The target is a bacterial guanylate kinase.

Target sequence: MQLSQLSFDVLHPQPLILVISGTSGIGKDAVIKGMKSRNLPMHFVITATSRPPRADEKDGVDYFFYSRKEFERRIANGEFIEHALVYQDYKGIPRAQVEEALKCGQDVILKLDVQGAATIRRLYPQAILVFLVPNTVEEWYDRLCDRGSETPESLKIRVDTAIREVAQIDMFDYVVLNAQDRLEKAVDDILDILRVEHMSVHHRKIL

The starting design is a 69-residue minibinder: MSNKEYYKEELIREIFKIFVKAYRENGGLGYESFEDFLEAFRKKLEEQGFDEDFIDELISEEYYEYYYR

Predicted starting complex, target first:
Amino acid sequence: MQLSQLSFDVLHPQPLILVISGTSGIGKDAVIKGMKSRNLPMHFVITATSRPPRADEKDGVDYFFYSRKEFERRIANGEFIEHALVYQDYKGIPRAQVEEALKCGQDVILKLDVQGAATIRRLYPQAILVFLVPNTVEEWYDRLCDRGSETPESLKIRVDTAIREVAQIDMFDYVVLNAQDRLEKAVDDILDILRVEHMSVHHRKIL
Amino acid sequence: MSNKEYYKEELIREIFKIFVKAYRENGGLGYESFEDFLEAFRKKLEEQGFDEDFIDELISEEYYEYYYR
Repeated sequence: MQLSQLSFDVLHPQPLILVISGTSGIGKDAVIKGMKSRNLPMHFVITATSRPPRADEKDGVDYFFYSRKEFERRIANGEFIEHALVYQDYKGIPRAQVEEALKCGQDVILKLDVQGAATIRRLYPQAILVFLVPNTVEEWYDRLCDRGSETPESLKIRVDTAIREVAQIDMFDYVVLNAQDRLEKAVDDILDILRVEHMSVHHRKIL
Repeated sequence: MSNKEYYKEELIREIFKIFVKAYRENGGLGYESFEDFLEAFRKKLEEQGFDEDFIDELISEEYYEYYYR
């Protein structure tokens, strides 16, 4: 047996839930993609949505795409831990994915807006909530404004939303900088949080 | 002041700079005056429960920077 094949997985008796959140447009998808490229034994939850897929999206990979009627049926059957109406489309966290991964001893990674993170805090009080912040104001402005097409009313709504999201930072456990030119650093920081939390003598009990 | 309060206030200061920039670049965002714009922003912060002294300081600083800089 080579020493490089030894791992601390034997020393991780309980799985963790980690939520990646932050203000709208902060680059949560890029962080998730970076984490996936590390090929670590963790479960990235695939969110369900009722909006149609974009040209570059695949069902069961980027999202589970349901019609509104099918989504509503699944809500009635209790298939979501959390669901919300975002604009005119549903979004939801499939219960089976989270519960099955936890039972298998896998860490669970969720990508959620602040509203979804609040729901996870209520349902899993010891989940780890991470708030991504931008490196500079200009980066954030560019992401908020999605240039050239914003109306004054749209800009006001985006600013109002950002204020509400920042006001919720109190419920989060960690702030992680997501600089546009240092994505790997943000990924490393999140993975370090998980690694350190697994070393804590005050382990979080998810179940 | 806690780390959580520090992060919130610093991020709000940056959001405000963004919003003032947007005001100048987009024809006042439909507000009739800069004072109306400031009052709208103050109201948003009050609705979210931010500290009154922080709000007063922030609004006062930006009022004078806008008119006297």

The binder's first helix lies along the target, placing Leu11, Ile12 and Ile15 against a hydrophobic patch that includes target Val133, Trp140, Ile163 and Val166. Binder Lys8 forms a salt bridge with target Asp170, and Lys44, on the second helix, forms another with target Asp160. All structures and binding outcomes here are predictions, with no experimental measurement behind them.

Mutations are always in the binder, and each variant is compared with the parent sequence, the best design up to that point.

## Variant 1

How would you characterise the effect on binding of lysine 4 to tyrosine, phenylalanine 41 to leucine and leucine 45 to methionine?

Result: Strongly unfavourable; predicted binding suffers. Tyr4 lacks the lysine's hydrogen bond to the backbone of target Asp170, and the smaller Leu41 only grazes target Ile163. Binder Ile15 also loses Ile163, suggesting looser packing, though no single mutation can be blamed.

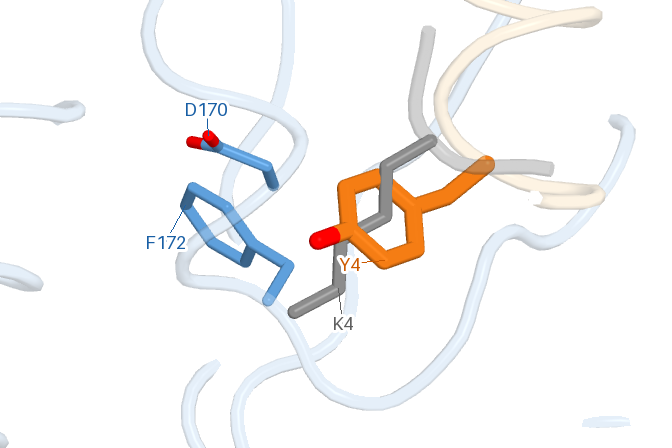
Lysine 4 to tyrosine near Asp170 and Phe172, with the old side chain gray, the new one orange and target residues blue. Here and below, any dashes link polar atoms that lie close in one sampled model; the text counts only contacts that most of the models share.

## Variant 2

Relative to the parent sequence, would isoleucine 15 to leucine with glutamine 48 to asparagine be expected to raise or lower binding?

Result: Raise it, most likely, and both mutations are carried forward. Leu15 keeps target Trp140, Ala162 and Ile163 and adds Val159, while Asn48 preserves the contacts with target Ile163 and Arg164. Leucine's branching may fit the patch better, but neither mutation is tested alone.

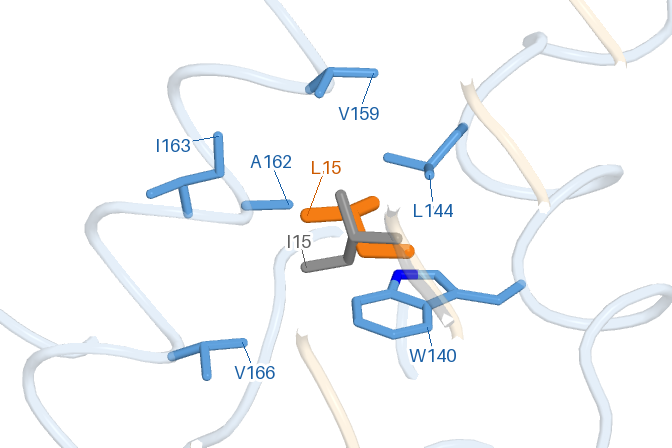
Isoleucine 15 to leucine among target Trp140, Val159, Ala162 and Ile163.

## Variant 3

Is lysine 8 to histidine, with phenylalanine 19 to leucine and leucine 45 to isoleucine, positive, negative or null for affinity?

Result: Strongly negative, most likely. No reliable bound arrangement emerges. Histidine is shorter than lysine and mostly uncharged, so it may fail to replace the salt bridge to target Asp170, though the other mutations could contribute.

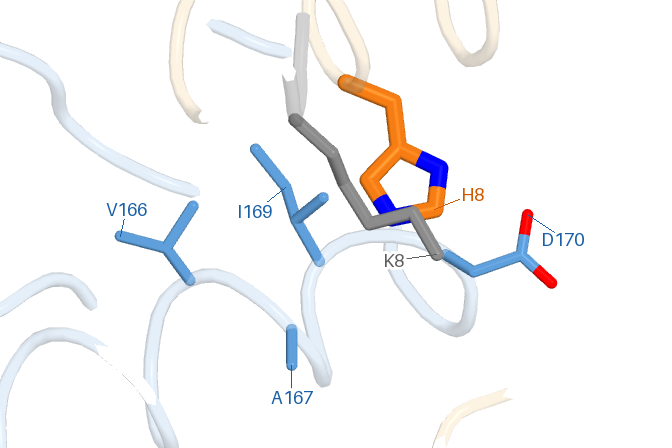
Lysine 8 to histidine beside target Val166, Ala167, Ile169 and Asp170.

## Variant 4

How would you characterise the effect of isoleucine 59 to leucine?

Result: Neutral; predicted binding is essentially unaltered, and the parent sequence stays. Neither side chain makes lasting contact with the target from this position on the third helix.

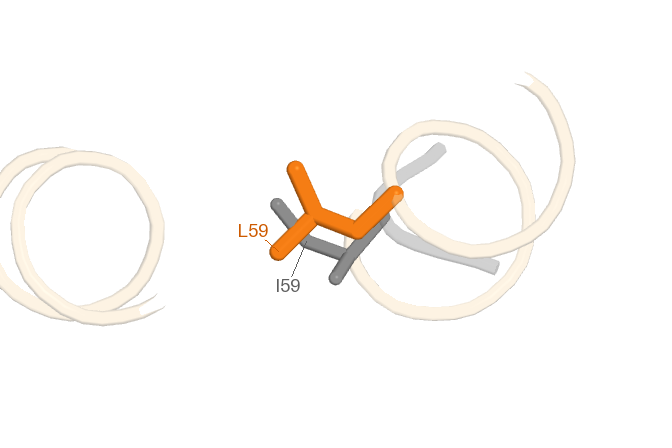
Isoleucine 59 to leucine, with no target residue close enough to draw.

## Variant 5

Would phenylalanine 19 to methionine be expected to raise or lower binding?

Result: Neither; binding likely stays about the same, and the mutation is not kept. Met19 holds target Val159 and trades Lys156 for Leu155, while binder Leu15 loses Val159. An aromatic ring appears unnecessary here.

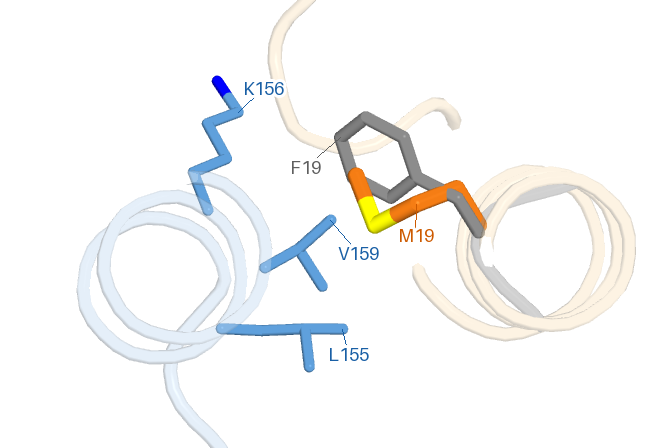
Phenylalanine 19 to methionine near target Leu155, Lys156 and Val159.

## Variant 6

How would you rate lysine 4 to proline, tyrosine 7 to arginine and leucine 15 to aspartate for affinity?

Result: Strongly negative, most likely. The binder finds no convincing placement. Asp15 would bury a charge where leucine meets target Trp140 and Ile163. Proline may also disturb the helix, and arginine replaces a ring resting on target Val175.

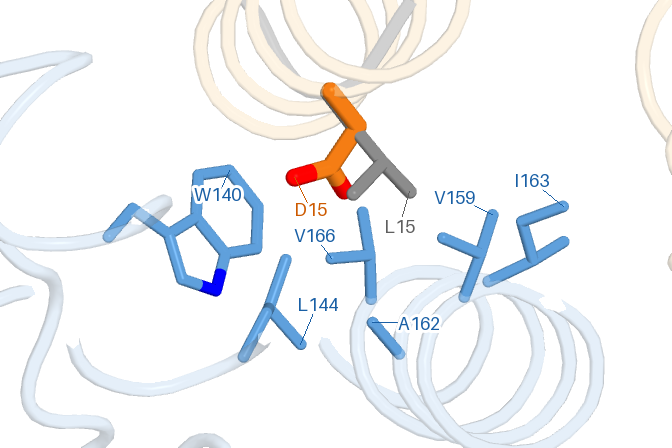
Leucine 15 to aspartate, laid onto the earlier design's pose, near target Trp140, Val159 and Ile163.

## Variant 7

What effect do leucine 11 to methionine and tyrosine 31 to methionine have on binding?

Result: Strongly unfavourable, by prediction. Met11 reaches target Phe131 but gives up Trp140, and Met31 scarcely meets target Lys156, which the tyrosine lay against. Binder Ile18 also loses target Leu144. Poorer packing around Trp140 is a plausible cause.

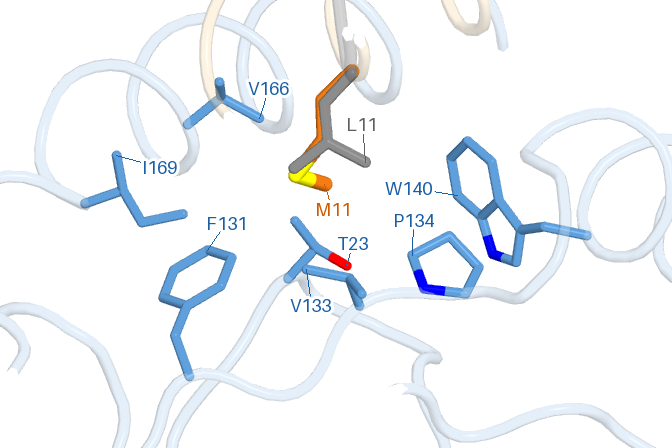
Leucine 11 to methionine among target Phe131, Val133, Trp140 and Val166.

## Variant 8

Would leucine 15 to glutamate, isoleucine 18 to tryptophan and leucine 45 to asparagine be expected to raise or lower binding?

Result: Lower it sharply, most likely. No dependable complex is modelled. Position 15 again brings a charge to the hydrophobic patch, Trp18 may crowd target Trp140 and Tyr141, and polar Asn45 replaces a leucine touching target Ile163.

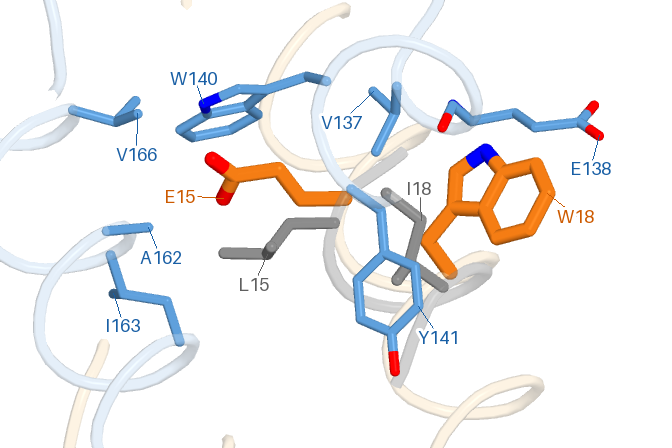
Leucine 15 to glutamate and isoleucine 18 to tryptophan near target Trp140, Tyr141 and Ile163.

## Variant 9

Is lysine 8 to leucine positive, negative or null for affinity?

Result: Strongly negative, most likely. This mutation alone leaves the binder without a credible docked position. Lysine runs its chain along target Val166, Ala167 and Ile169 and pairs its charge with Asp170. Leucine offers only hydrophobic surface, so the charge and reach probably matter.

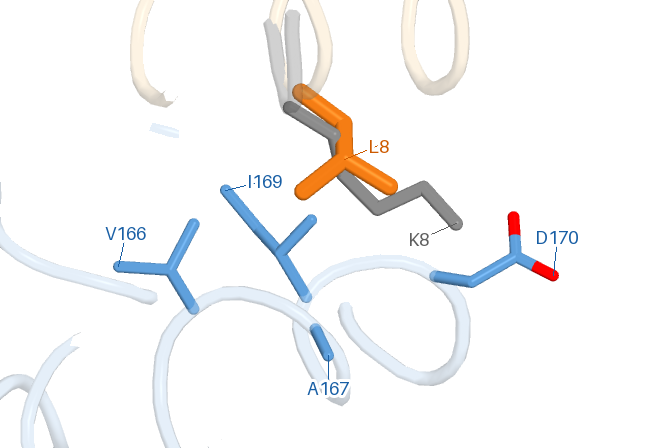
Lysine 8 to leucine beside target Val166, Ala167, Ile169 and Asp170.

## Variant 10

How would you characterise the effect of glutamate 25 to aspartate?

Result: Neutral; predicted binding hardly moves, and the parent sequence stays. The shorter side chain loses its hydrogen bond to target Tyr141, which suggests that this bond contributes little.

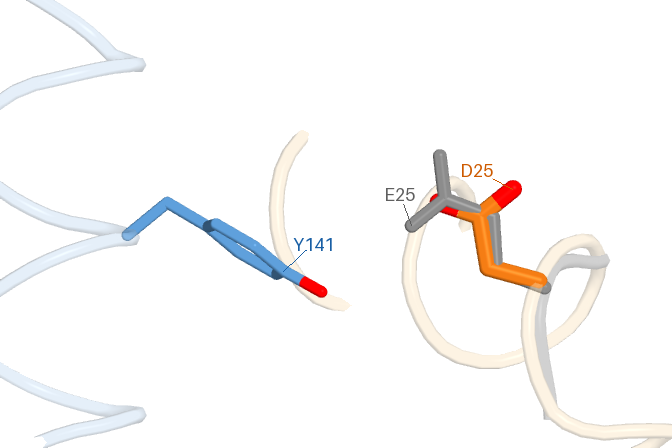
Glutamate 25 to aspartate beside target Tyr141.

## Variant 11

Would leucine 15 to tryptophan with asparagine 48 to proline be expected to raise or lower binding?

Result: Lower it greatly, most likely. The binder shifts, with Trp15 leaving target Val159, Ala162 and Ile163 for target Thr23, Pro134, Val137 and Val166. Binder Lys8 loses target Val166 and Ala167. Tryptophan may be too large, and Pro48 may distort the second helix.

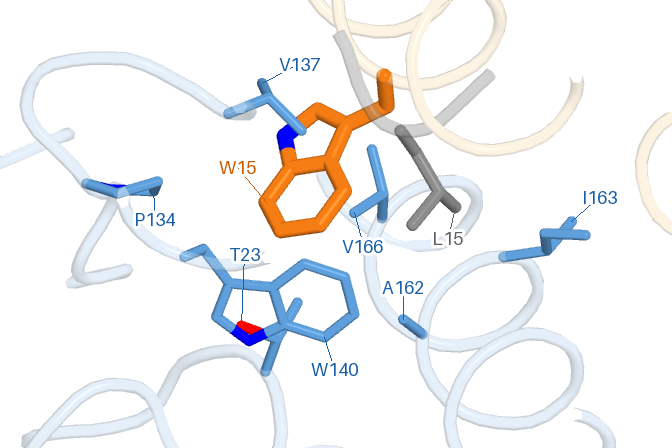
Leucine 15 to tryptophan near target Thr23, Pro134, Trp140 and Val166.

## Variant 12

How would you rate alanine 22 to tyrosine for affinity?

Result: Negative, most likely. Tyr22 keeps target Leu155, adds Tyr141 and Cys145, and hydrogen-bonds to the backbone of Glu150. These gains do not explain the decline. Binder Ile18 loses target Leu144, so the ring may disturb neighbouring packing.

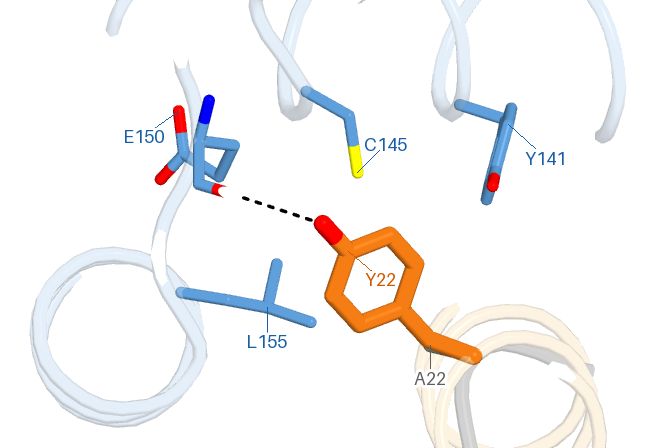
Alanine 22 to tyrosine among target Tyr141, Cys145, Glu150 and Leu155.

## Variant 13

What effect do phenylalanine 19 to tryptophan and phenylalanine 41 to leucine have on binding?

Result: Unfavourable; binding is predicted to suffer. Trp19 adds target Leu155 to the existing contacts, but Leu41 no longer holds target Ile163. That loss echoes variant 1, although tryptophan's bulk could also be responsible.

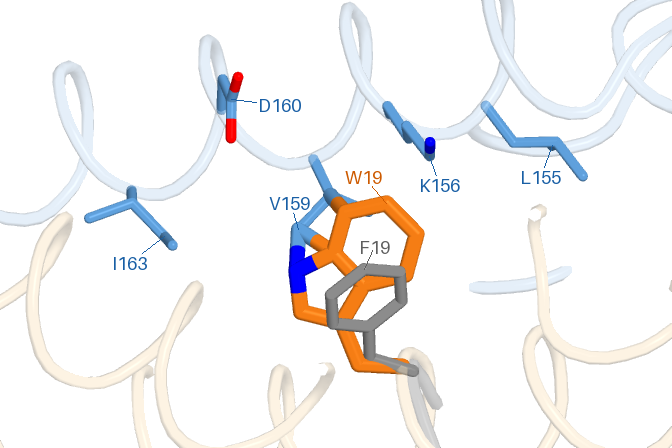
Phenylalanine 19 to tryptophan near target Leu155, Lys156 and Val159.

## Variant 14

Would glutamate 14 to methionine be expected to raise or lower binding?

Result: Raise it, most likely, and Met14 joins the parent sequence. It retains target Val137 and Trp140 and extends to Pro134 and Thr136. An uncharged, flexible chain probably suits this largely nonpolar surface better than a carboxylate. The gain comes despite binder Lys4 losing its hydrogen bond to target Asp170.

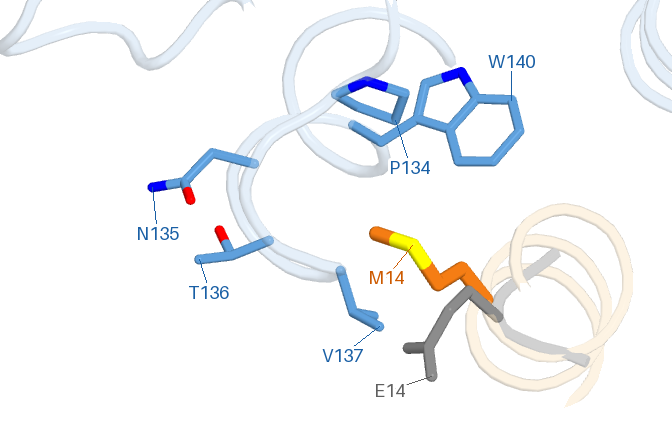
Glutamate 14 to methionine beside target Pro134, Thr136, Val137 and Trp140.

## Variant 15

Is phenylalanine 19 to glycine with tyrosine 31 to methionine positive, negative or null for affinity?

Result: Null, most likely, and neither mutation is kept. Gly19 gives up target Lys156 and Val159, while Met31 maintains contact with Lys156. Binder Lys44 loses its salt bridge, but binder Asn26 gains a hydrogen bond to target Tyr141, perhaps compensating. Tolerance of Met31 here points tentatively to Met11 as the problem in variant 7.

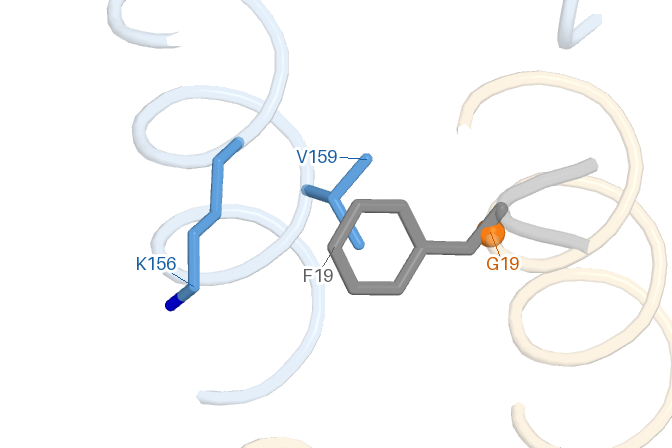
Phenylalanine 19 to glycine near target Lys156 and Val159.

## Variant 16

How would you characterise the effect of lysine 4 to alanine, isoleucine 18 to alanine and asparagine 26 to methionine?

Result: Favourable; predicted binding improves, and all three are carried forward. Ala4 still touches target Asp170. Ala18 keeps target Tyr141 but loses Trp140 and Leu144, and binder Ala22 now meets Tyr141 too. Met26 reaches target Thr151 and Pro152, where asparagine had no stable contact. New loop packing or a closer-seated helix could explain the gain, but the contributions cannot be separated.

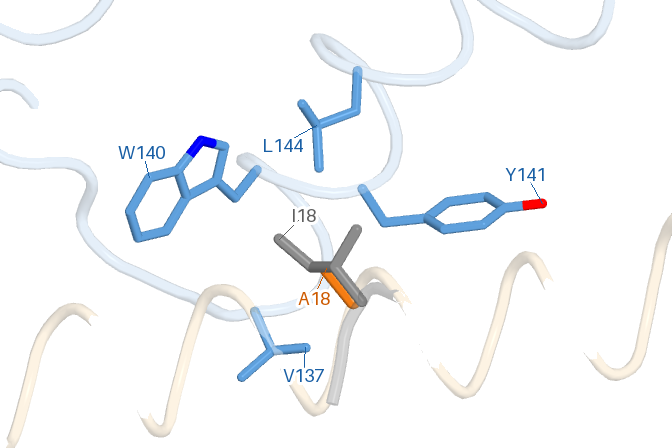
Isoleucine 18 to alanine near target Val137, Trp140, Tyr141 and Leu144.

## Variant 17

Would phenylalanine 19 to tryptophan, leucine 29 to threonine and phenylalanine 41 to tryptophan be expected to raise or lower binding?

Result: Lower it, most likely. Thr29 loses the leucine's packing against target Pro152 and Leu155, along with the backbone hydrogen bond to Lys156. Trp19 trades target Leu155 for Lys156, Trp41 keeps the earlier contacts, and binder Leu15 loses target Val159. A weakened loop and crowding are both possible causes.

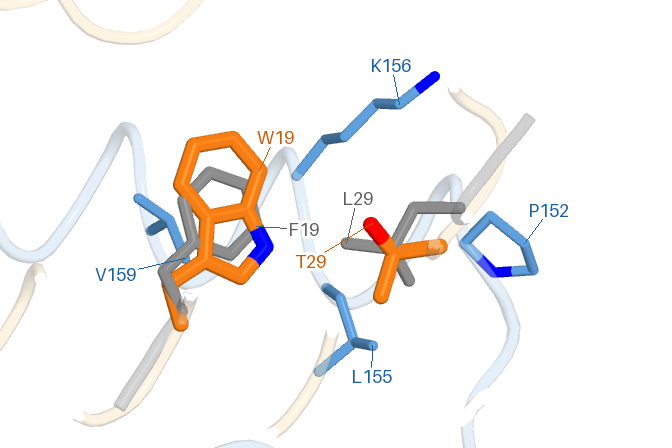
Phenylalanine 19 to tryptophan and leucine 29 to threonine near target Pro152, Leu155, Lys156 and Val159.

## The final design

The best design overall is variant 16: MSNAEYYKEELIRMLFKAFVKAYREMGGLGYESFEDFLEAFRKKLEENGFDEDFIDELISEEYYEYYYR

It carries Ala4, Met14, Leu15, Ala18, Met26 and Asn48. Its interface is modelled with confidence, and its predicted binding is far better than that of the starting design.

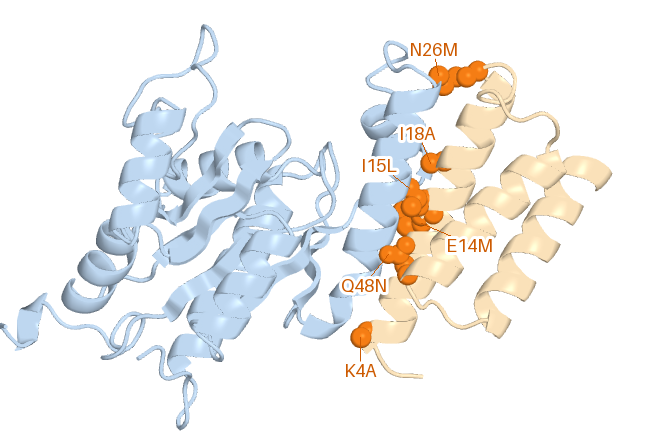
The final complex, with the target pale blue, the binder pale orange and side chains that differ from the start as orange spheres.

## What this target wants

The predictions favour a helix presenting medium-sized hydrophobic side chains to target Trp140, Val159, Ile163 and Val166, with leucines at binder positions 11 and 15. They favour lysine at position 8, paired with target Asp170, and methionine at position 14, against target Pro134 and Val137. Less directly, they support keeping Phe41 on target Ile163 and placing Met26 and Leu29 around target Pro152.

Binder positions 4 and 18 accept alanine, and positions 19, 25 and 59 tolerate some changes without predicted gain. The predictions argue against replacing Lys8 with leucine or placing tyrosine at position 22. Acidic residues at position 15 and tryptophan at 15, 18 or 19 also look best avoided, although each appears only alongside other mutations.